Mutating a nanobody against ribosomal protein uL29

The target is bacterial large ribosomal subunit protein uL29: MAFTKKVKQVYQNMTIEELKKELDKLTKEYISMNIQKSVKAPDNPMKIRNTRRLIALIKTLIREKELGIRK

The starting binder is a nanobody of 126 residues: QVQLQESGGGLVQAGGSLRLSCAASERSFSIDTMGWFRQGPGKEREFAAAINLKSGSTYYADSVKGRFTISRDNDKNTVYLQMNSLKPDDTAVYYCAASDYVSVLILQIEDEVDYWGQGTQVTVSS

Modelled complex:
């Protein structure tokens, strides 16, 4: 199982604006990790996967809040 | 094995400043975020500040925003906590923390911290 309740709660308590800022930061970091992977092996390959999964979680939360399903 | 060593603690008068340092002793691991927690007398350990070592993104607890600044030295695997406008309530043992998560927001979760320092005492007198 990927993320604990505490990790999910950190993002669930954020506003749409805060989530969008976090999404931008994580997306930039994810792109950077993929560039570095093509030059050298990553130190922790699960970190790239975990970052992609965080991005997916945040996108879902933004969508839910925009639709009024989640406060 | 990652070992975190704090330094810079001490006694300071209210309104004063201190700078804490935390050096990571091991380079063969993947640490992406580092930060600081603190535990005051009779209190639970609480988050203070975090930084992403690659991007420089930071996150602060509300109680220290505007007074504390976390920074990094990429060449030395070291982070610093500049503490200004210190108050007696800032008296605590300050612990360095590190994680392989890239999000500084996750470092605030004590259970997600991978490595802890031994702590350095900061005492702020009135």
């Amino acid at each position: 199982m990927a993320f604990t309740k505490k990790v999910k709660q950190v993002y669930q308590n954020m506003t749409i604006e805060e989530l969008k800022k976090e999404l931008d930061k994580l997306t930039k970091e994810y792109i950077s990790m993929n560039i570095q992977k093509s030059v050298k092996a990553p130190d922790n390959p699960m970190k790239i996967r975990n970052t992609r999964r965080l991005i997916a979680l945040i996108k879902t939360l933004i969508r839910e809040k925009e639709l009024g399903i989640r406060k | 094995q990652v070992q975190l060593q704090e330094s810079g603690g001490g006694l300071v008068q209210a309104g004063g400043s201190l700078r804490l340092s935390c050096a990571a002793s091991e380079r063969s691991f993947s640490i992406d975020t580092m930060g600081w927690f603190r535990q005051g007398p009779g209190k639970e350990r609480e988050f203070a500040a975090a930084i992403n070592l690659k991007s420089g993104s930071t996150y602060y607890a509300d109680s220290v925003k505007g007074r504390f600044t976390i920074s990094r030295d990429n060449d030395k695997n070291t982070v610093y906590l500049q503490m200004n406008s210190l108050k007696p309530d800032d008296t605590a043992v300050y612990y360095c923390a590190a994680s392989d998560y890239v999000s500084v927001l996750i470092l605030q979760i004590e259970d997600e911290v991978d490595y802890w320092g031994q702590g350095t005492q900061v005492t702020v007198s009135s």

The site is mostly helical. On the target, V7, V10, Y11, M14 and L54 offer hydrophobic surface, with K6 and E22 close by, while a more polar stretch includes E29, S32, M33, Q36, D43 and K47. All structures and binding outcomes here come from computation, with no experiment behind them. Residues are numbered sequentially along each chain, without an antibody numbering scheme. Mutations are always in the binder, and each variant is built on and compared with the running best, initially the starting design.

The first variant is D32Q+V102Q. In CDR1, D32 forms a salt bridge with target K47, and in CDR3, V102 rests against target M33, K47 and T51. The short version for this pair: binding is predicted to be much worse. The variant cannot be placed reliably on the target. Losing a charge pair and making a hydrophobic contact polar could each be costly, and their effects cannot be separated.

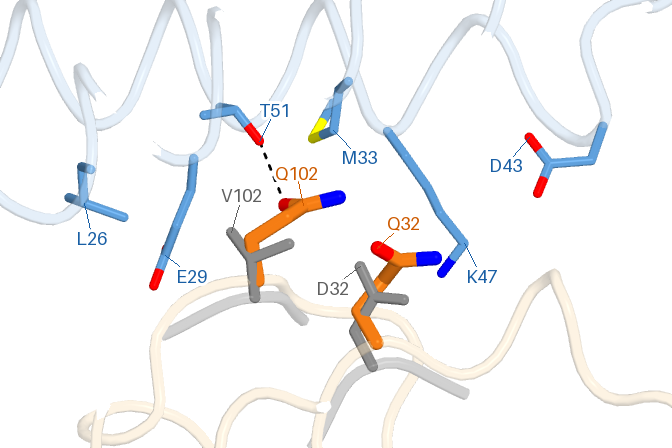
D32Q+V102Q near target M33, K47 and T51, with old side chains gray, new ones orange and target residues blue. The close-ups each come from a single predicted structure, whose polar contacts are dashed; the discussion ignores those that don't recur across predictions.

S30D changes a CDR1 serine that only grazes target D43 and K47. The predicted binding call is no change. The aspartate brushes target N44 and K47 without forming a salt bridge, and binder L105 loses contact with target Y11. Position 30 seems too peripheral for the charge to help.

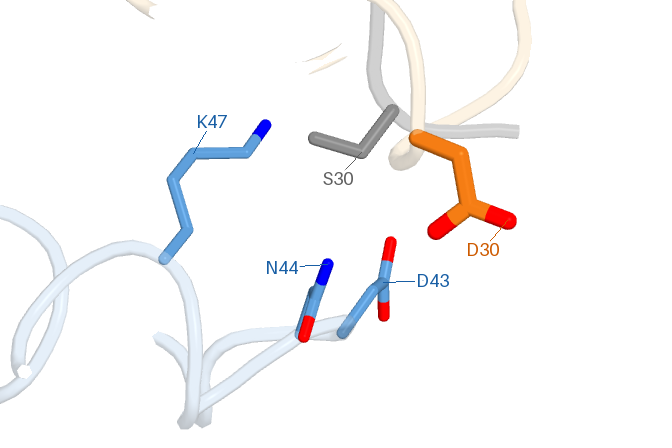
S30D with target D43, N44 and K47.

S30M replaces the same lightly engaged serine with a long hydrophobic side chain. With this mutation, predicted affinity stays put. The methionine finds no lasting partner, which suggests there is no pocket here to fill, and binder L105 again leaves target Y11.

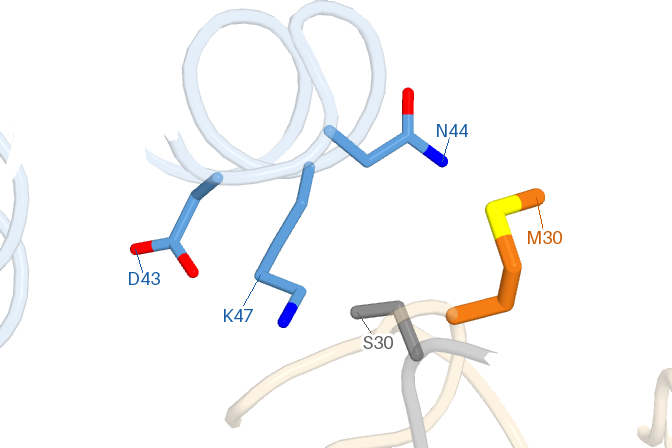
S30M with target D43, N44 and K47.

E112M alters a CDR3 glutamate that hydrogen-bonds to target T4 and lies against target V7. Computationally, this variant binds comparably to the running best. The methionine keeps neither contact, while binder Y101 gains one with target N50. The glutamate's contacts appear dispensable, or else the gain offsets them.

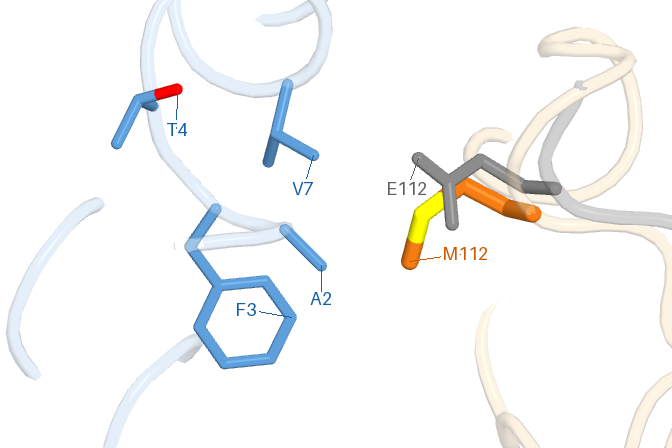
E112M with target F3, T4 and V7.

S103T+I106V changes two CDR3 residues. S103 hydrogen-bonds to target Y11 and E22, and I106 nestles against target V7, Y11 and L54. The short version: no predicted change in binding. T103 keeps only the bond to E22, and V106 just reaches Y11. Binder Y101 gains target L54, while binder V102 and L105 lose target T51 and Y11, respectively. Similar side chains seem tolerable here despite thinner contacts.

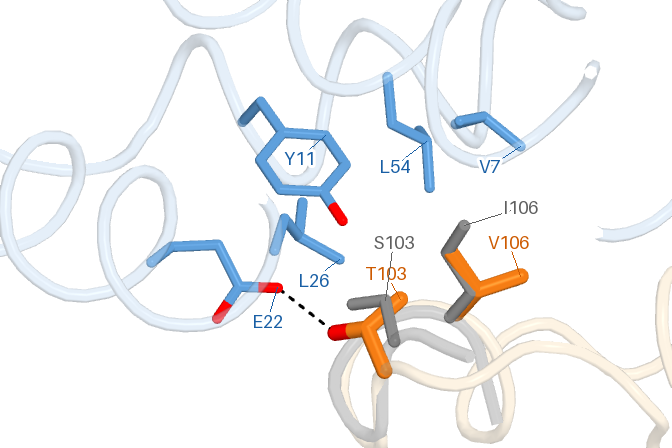
S103T+I106V with target V7, Y11, E22 and L54.

F29S+D32E acts on CDR1, where F29 skims target D43 and D32 pairs with target K47. The computed binding call is a gain, and this variant becomes the running best. S29 hydrogen-bonds to D43 and makes a backbone hydrogen bond to K47, while E32 preserves the salt bridge. Binder V102 loses target K47, and binder L105 loses target Y11. A small polar residue plausibly suits this charged patch better than a phenyl ring, but the longer acid may also contribute.

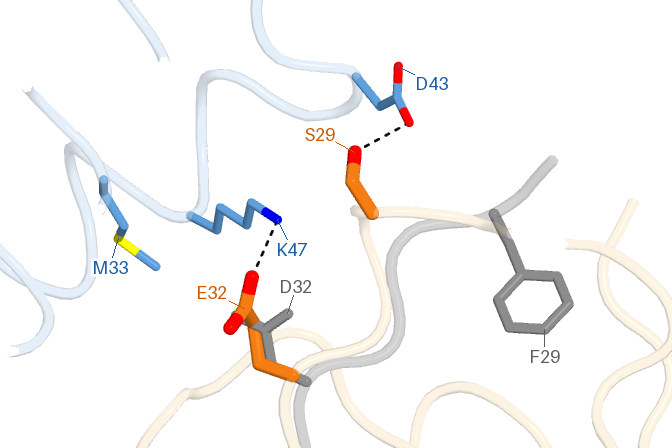
F29S+D32E with target M33, D43 and K47.

S29D+I109A replaces the serine bonded to target D43 and K47, along with a CDR3 isoleucine that sits against target K6, V7 and V10. Affinity is expected to decrease sharply. No dependable model of the complex emerges. The aspartate may repel target D43, and alanine would cover less hydrophobic surface, so either could be responsible.

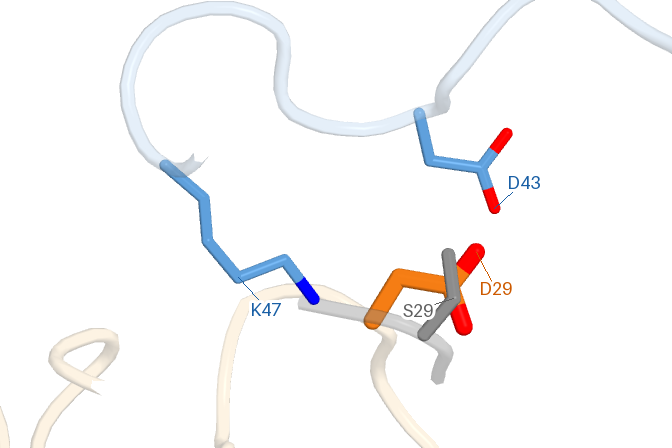
S29D with target D43 and K47.

S55F changes a CDR2 serine that hydrogen-bonds to target E29. Computationally, the variant binds about as well as the running best and is not kept. The ring lies across target E29, S32 and M33, and binder S57 picks up a hydrogen bond to E29. The exchange of contacts appears to be an even trade.

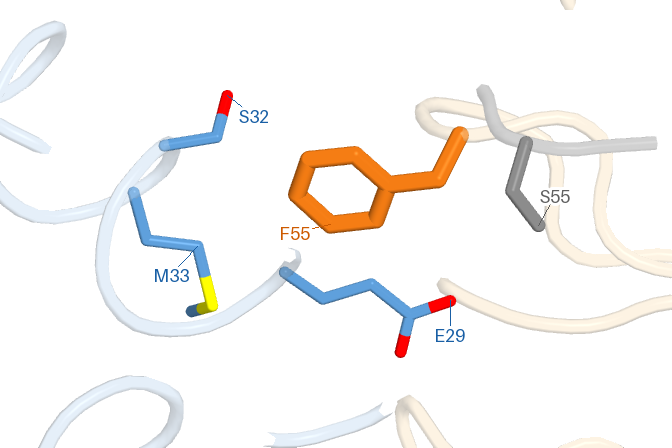
S55F with target E29, S32 and M33.

I109D puts an acid in place of the isoleucine touching target K6, V7 and V10. The short version: binding is predicted to be far weaker. The binder has no well-defined position on the target. This single mutation shows that position 109 is sensitive, probably because a carboxylate is costly to bury against valines, even with a lysine nearby.

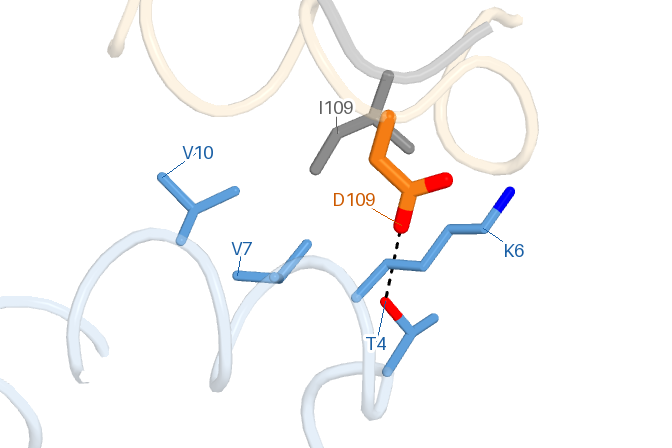
I109D with target K6, V7 and V10.

S29D+I109P again replaces the serine at target D43 and K47 and the isoleucine at target K6, V7 and V10. The predicted binding call is a large loss. The bound arrangement is uncertain. Proline could distort CDR3 and reduce its hydrophobic contact, although the accompanying aspartate prevents a firm attribution.

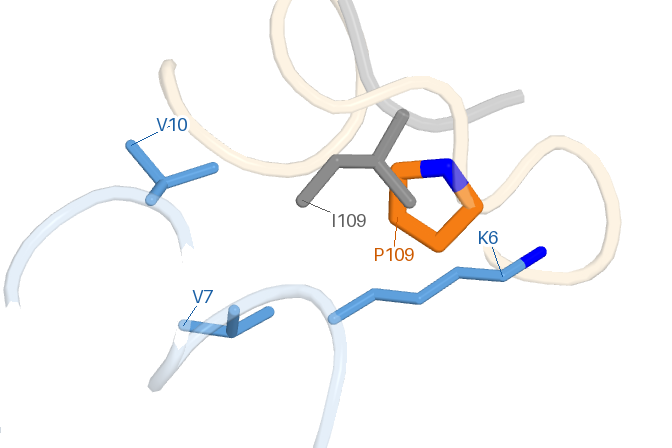
I109P, laid onto the earlier design's pose, with target K6, V7 and V10.

S30Y+S103N changes the serine at the fringe of target D43 and K47 and the serine bonded to target Y11 and E22. With these mutations, predicted affinity falls steeply. There is no trustworthy pose to inspect. Position 30 has tolerated other residues, so suspicion falls on asparagine fitting poorly at 103, but the bulky tyrosine cannot be cleared.

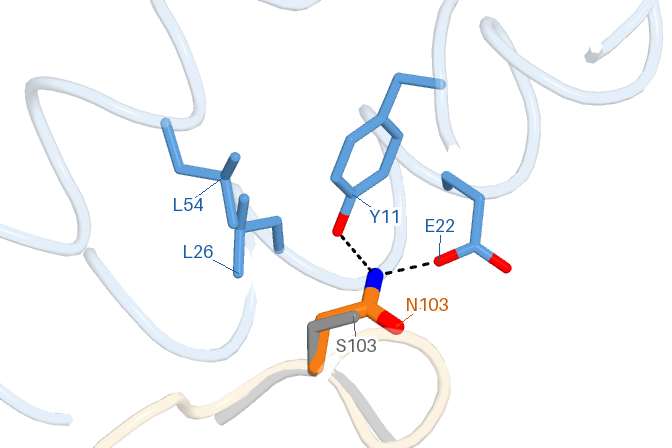
S103N with target Y11, E22, L26 and L54.

S103K+I109H replaces both the hydroxyl bonded to target Y11 and E22 and the isoleucine against target K6, V7 and V10. Computationally, the variant binds far less favorably than the running best. It yields no credible complex. Lysine could in principle pair with E22 but may be too long for the space, and histidine is a more polar partner for the valines. Either may account for the result.

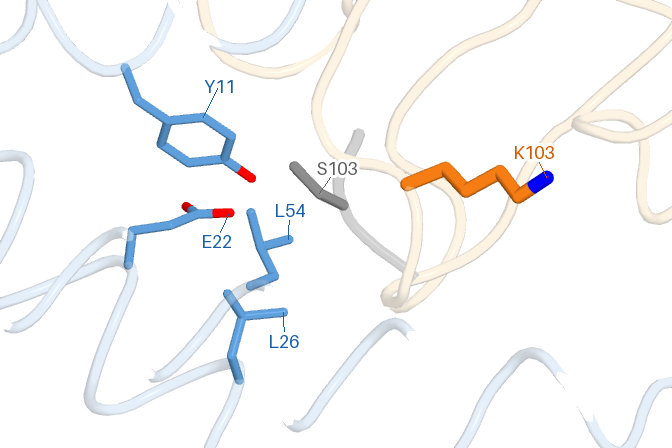
S103K with target Y11, E22, L26 and L54.

S103G+I106T revisits the serine at target Y11 and E22 and the isoleucine at target V7, Y11 and L54. The short version: modelled binding is much poorer. The placement is again unreliable. Unlike S103T+I106V, this pair removes the hydroxyl at 103 and adds polarity at 106, suggesting that at least one of the original properties matters.

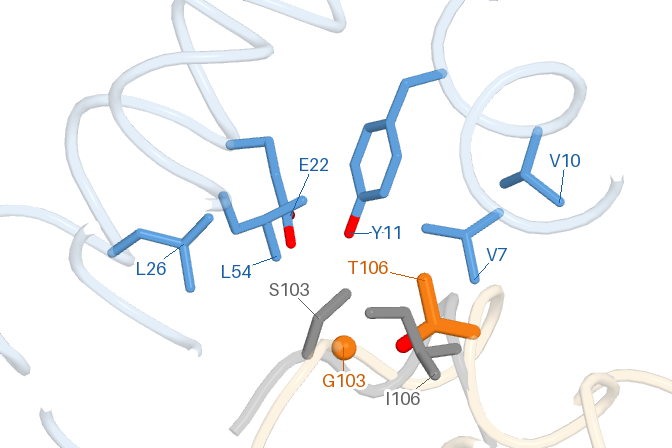
S103G+I106T with target V7, Y11, E22 and L54.

S55R gives a positive charge to the position that hydrogen-bonds to target E29. The computed binding call is no change. The arginine lies along E29 and forms a salt bridge with it. The cost of desolvating and ordering a flexible, charged side chain may cancel the benefit.

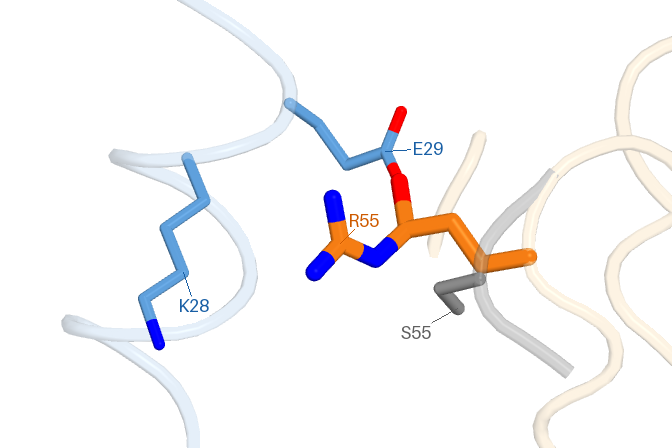
S55R with target K28 and E29.

N52S shortens a CDR2 asparagine that also hydrogen-bonds to target E29. Affinity is expected to stay about where it is. The serine makes no persistent contact with the target, so the asparagine's bond appears to contribute little.

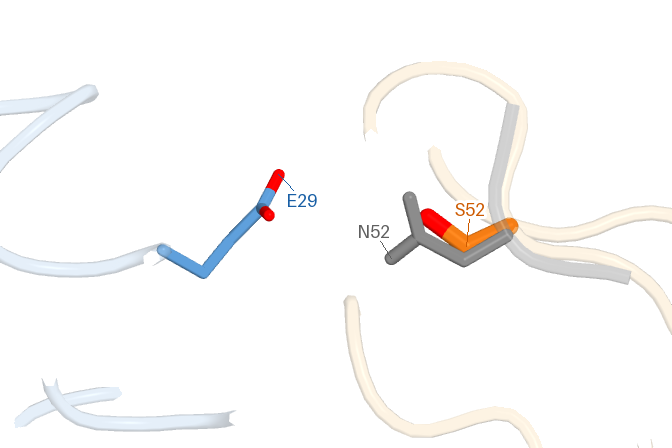
N52S with target E29.

S55H puts an imidazole ring in place of the serine bonded to target E29. Computationally, the variant binds on a par with the running best. Histidine keeps that hydrogen bond. Binder Y101 gains target L54, but binder V102 loses target M33 and binder E32 approaches the like-charged target E29. These shifts may balance out.

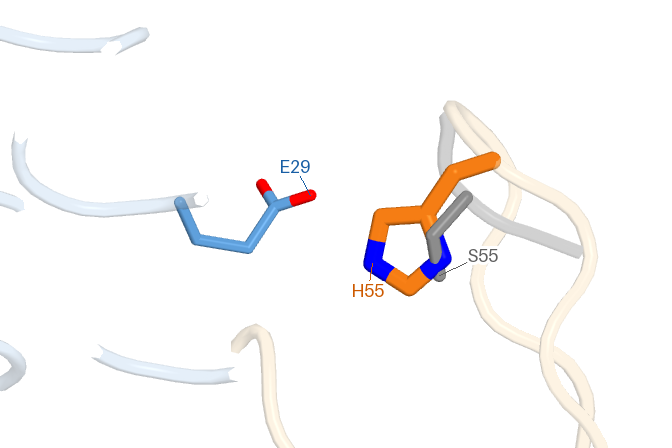
S55H with target E29.

K54R changes a CDR2 lysine that hydrogen-bonds to target Q36 and sits near the like-charged target K47. The short version: binding is predicted to be much better, and this variant becomes the running best. Arginine keeps the bond to Q36, adds one to target S32, and lies against target E29, S32 and M33. Binder N52 also settles against E29. Since the positive charge and its proximity to K47 remain, the gain probably comes from the broad guanidinium group, which offers more surface and more hydrogen-bond donors.

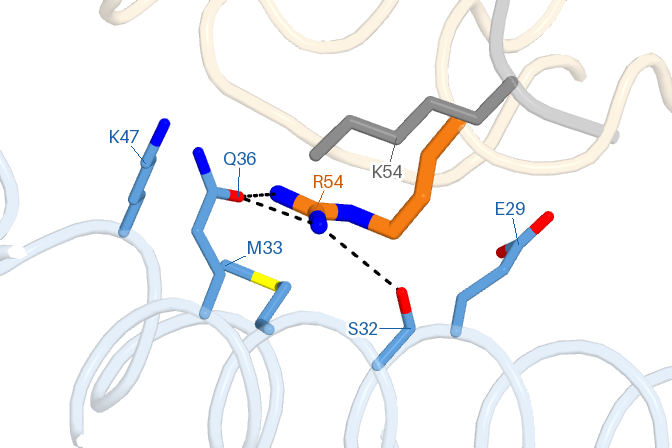
K54R with target E29, S32, M33, Q36 and K47.

S55F is now made alongside R54, replacing a serine that touches and hydrogen-bonds to target E29. The predicted binding call is a gain, and the mutation is kept. The ring again covers target E29, S32 and M33. This time binder R54 gains a salt bridge with target D43, and binder V102 reaches target E29. In exchange, binder N52 lets go of E29, binder S29 loses its bond to D43, and binder E32 moves near that like-charged residue. The same mutation was neutral beside K54, so its value appears to depend on the arginine, perhaps by helping it reach D43.

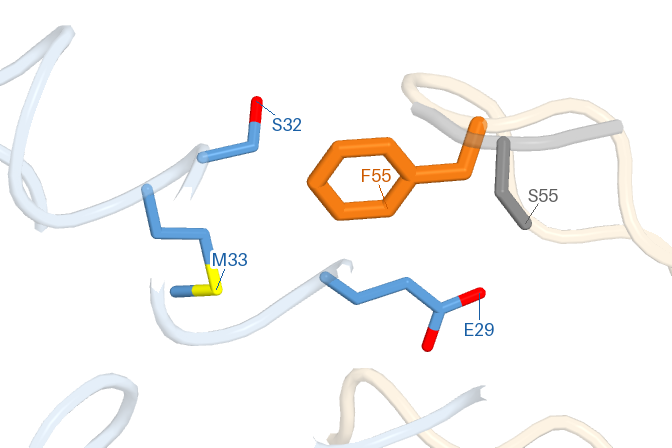
S55F with target E29, S32 and M33.

The best design overall carries F29S+D32E+K54R+S55F. It has a confidently modelled interface and is predicted to bind far better than the starting design.

Its sequence is: QVQLQESGGGLVQAGGSLRLSCAASERSSSIETMGWFRQGPGKEREFAAAINLRFGSTYYADSVKGRFTISRDNDKNTVYLQMNSLKPDDTAVYYCAASDYVSVLILQIEDEVDYWGQGTQVTVSS

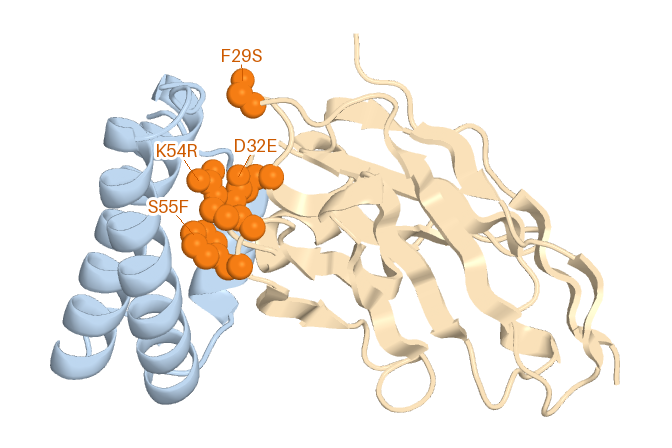
The whole final complex, with the target pale blue, the binder pale orange and side chains that differ from the start as orange spheres.

For this target, the predictions favor a hydrophobic CDR3 against V7, V10, Y11 and L54. On the binder, that means isoleucine at 109, an aliphatic residue at 106 and a small hydroxyl side chain at 103 to reach target E22. In the final model, binder L105 adds contact with target M14, V102 with target M33, and D111 pairs with target K6.

On the polar stretch, the predictions favor serine at binder position 29 together with glutamate at 32, which joins binder D100 in pairing with target K47. Arginine at 54, reaching target Q36 and D43, gives the clearest single gain, and with it in place, phenylalanine at 55 is favored over target E29, S32 and M33. Binder positions 30, 52 and 112 offer little with the single mutations tried.

The clearest thing to avoid is an acid at binder position 109. The predictions also disfavor other replacements there, aspartate at 29, glutamine at 32 and 102, asparagine, lysine or glycine at 103, and threonine at 106, although each of these warnings rests on paired mutations.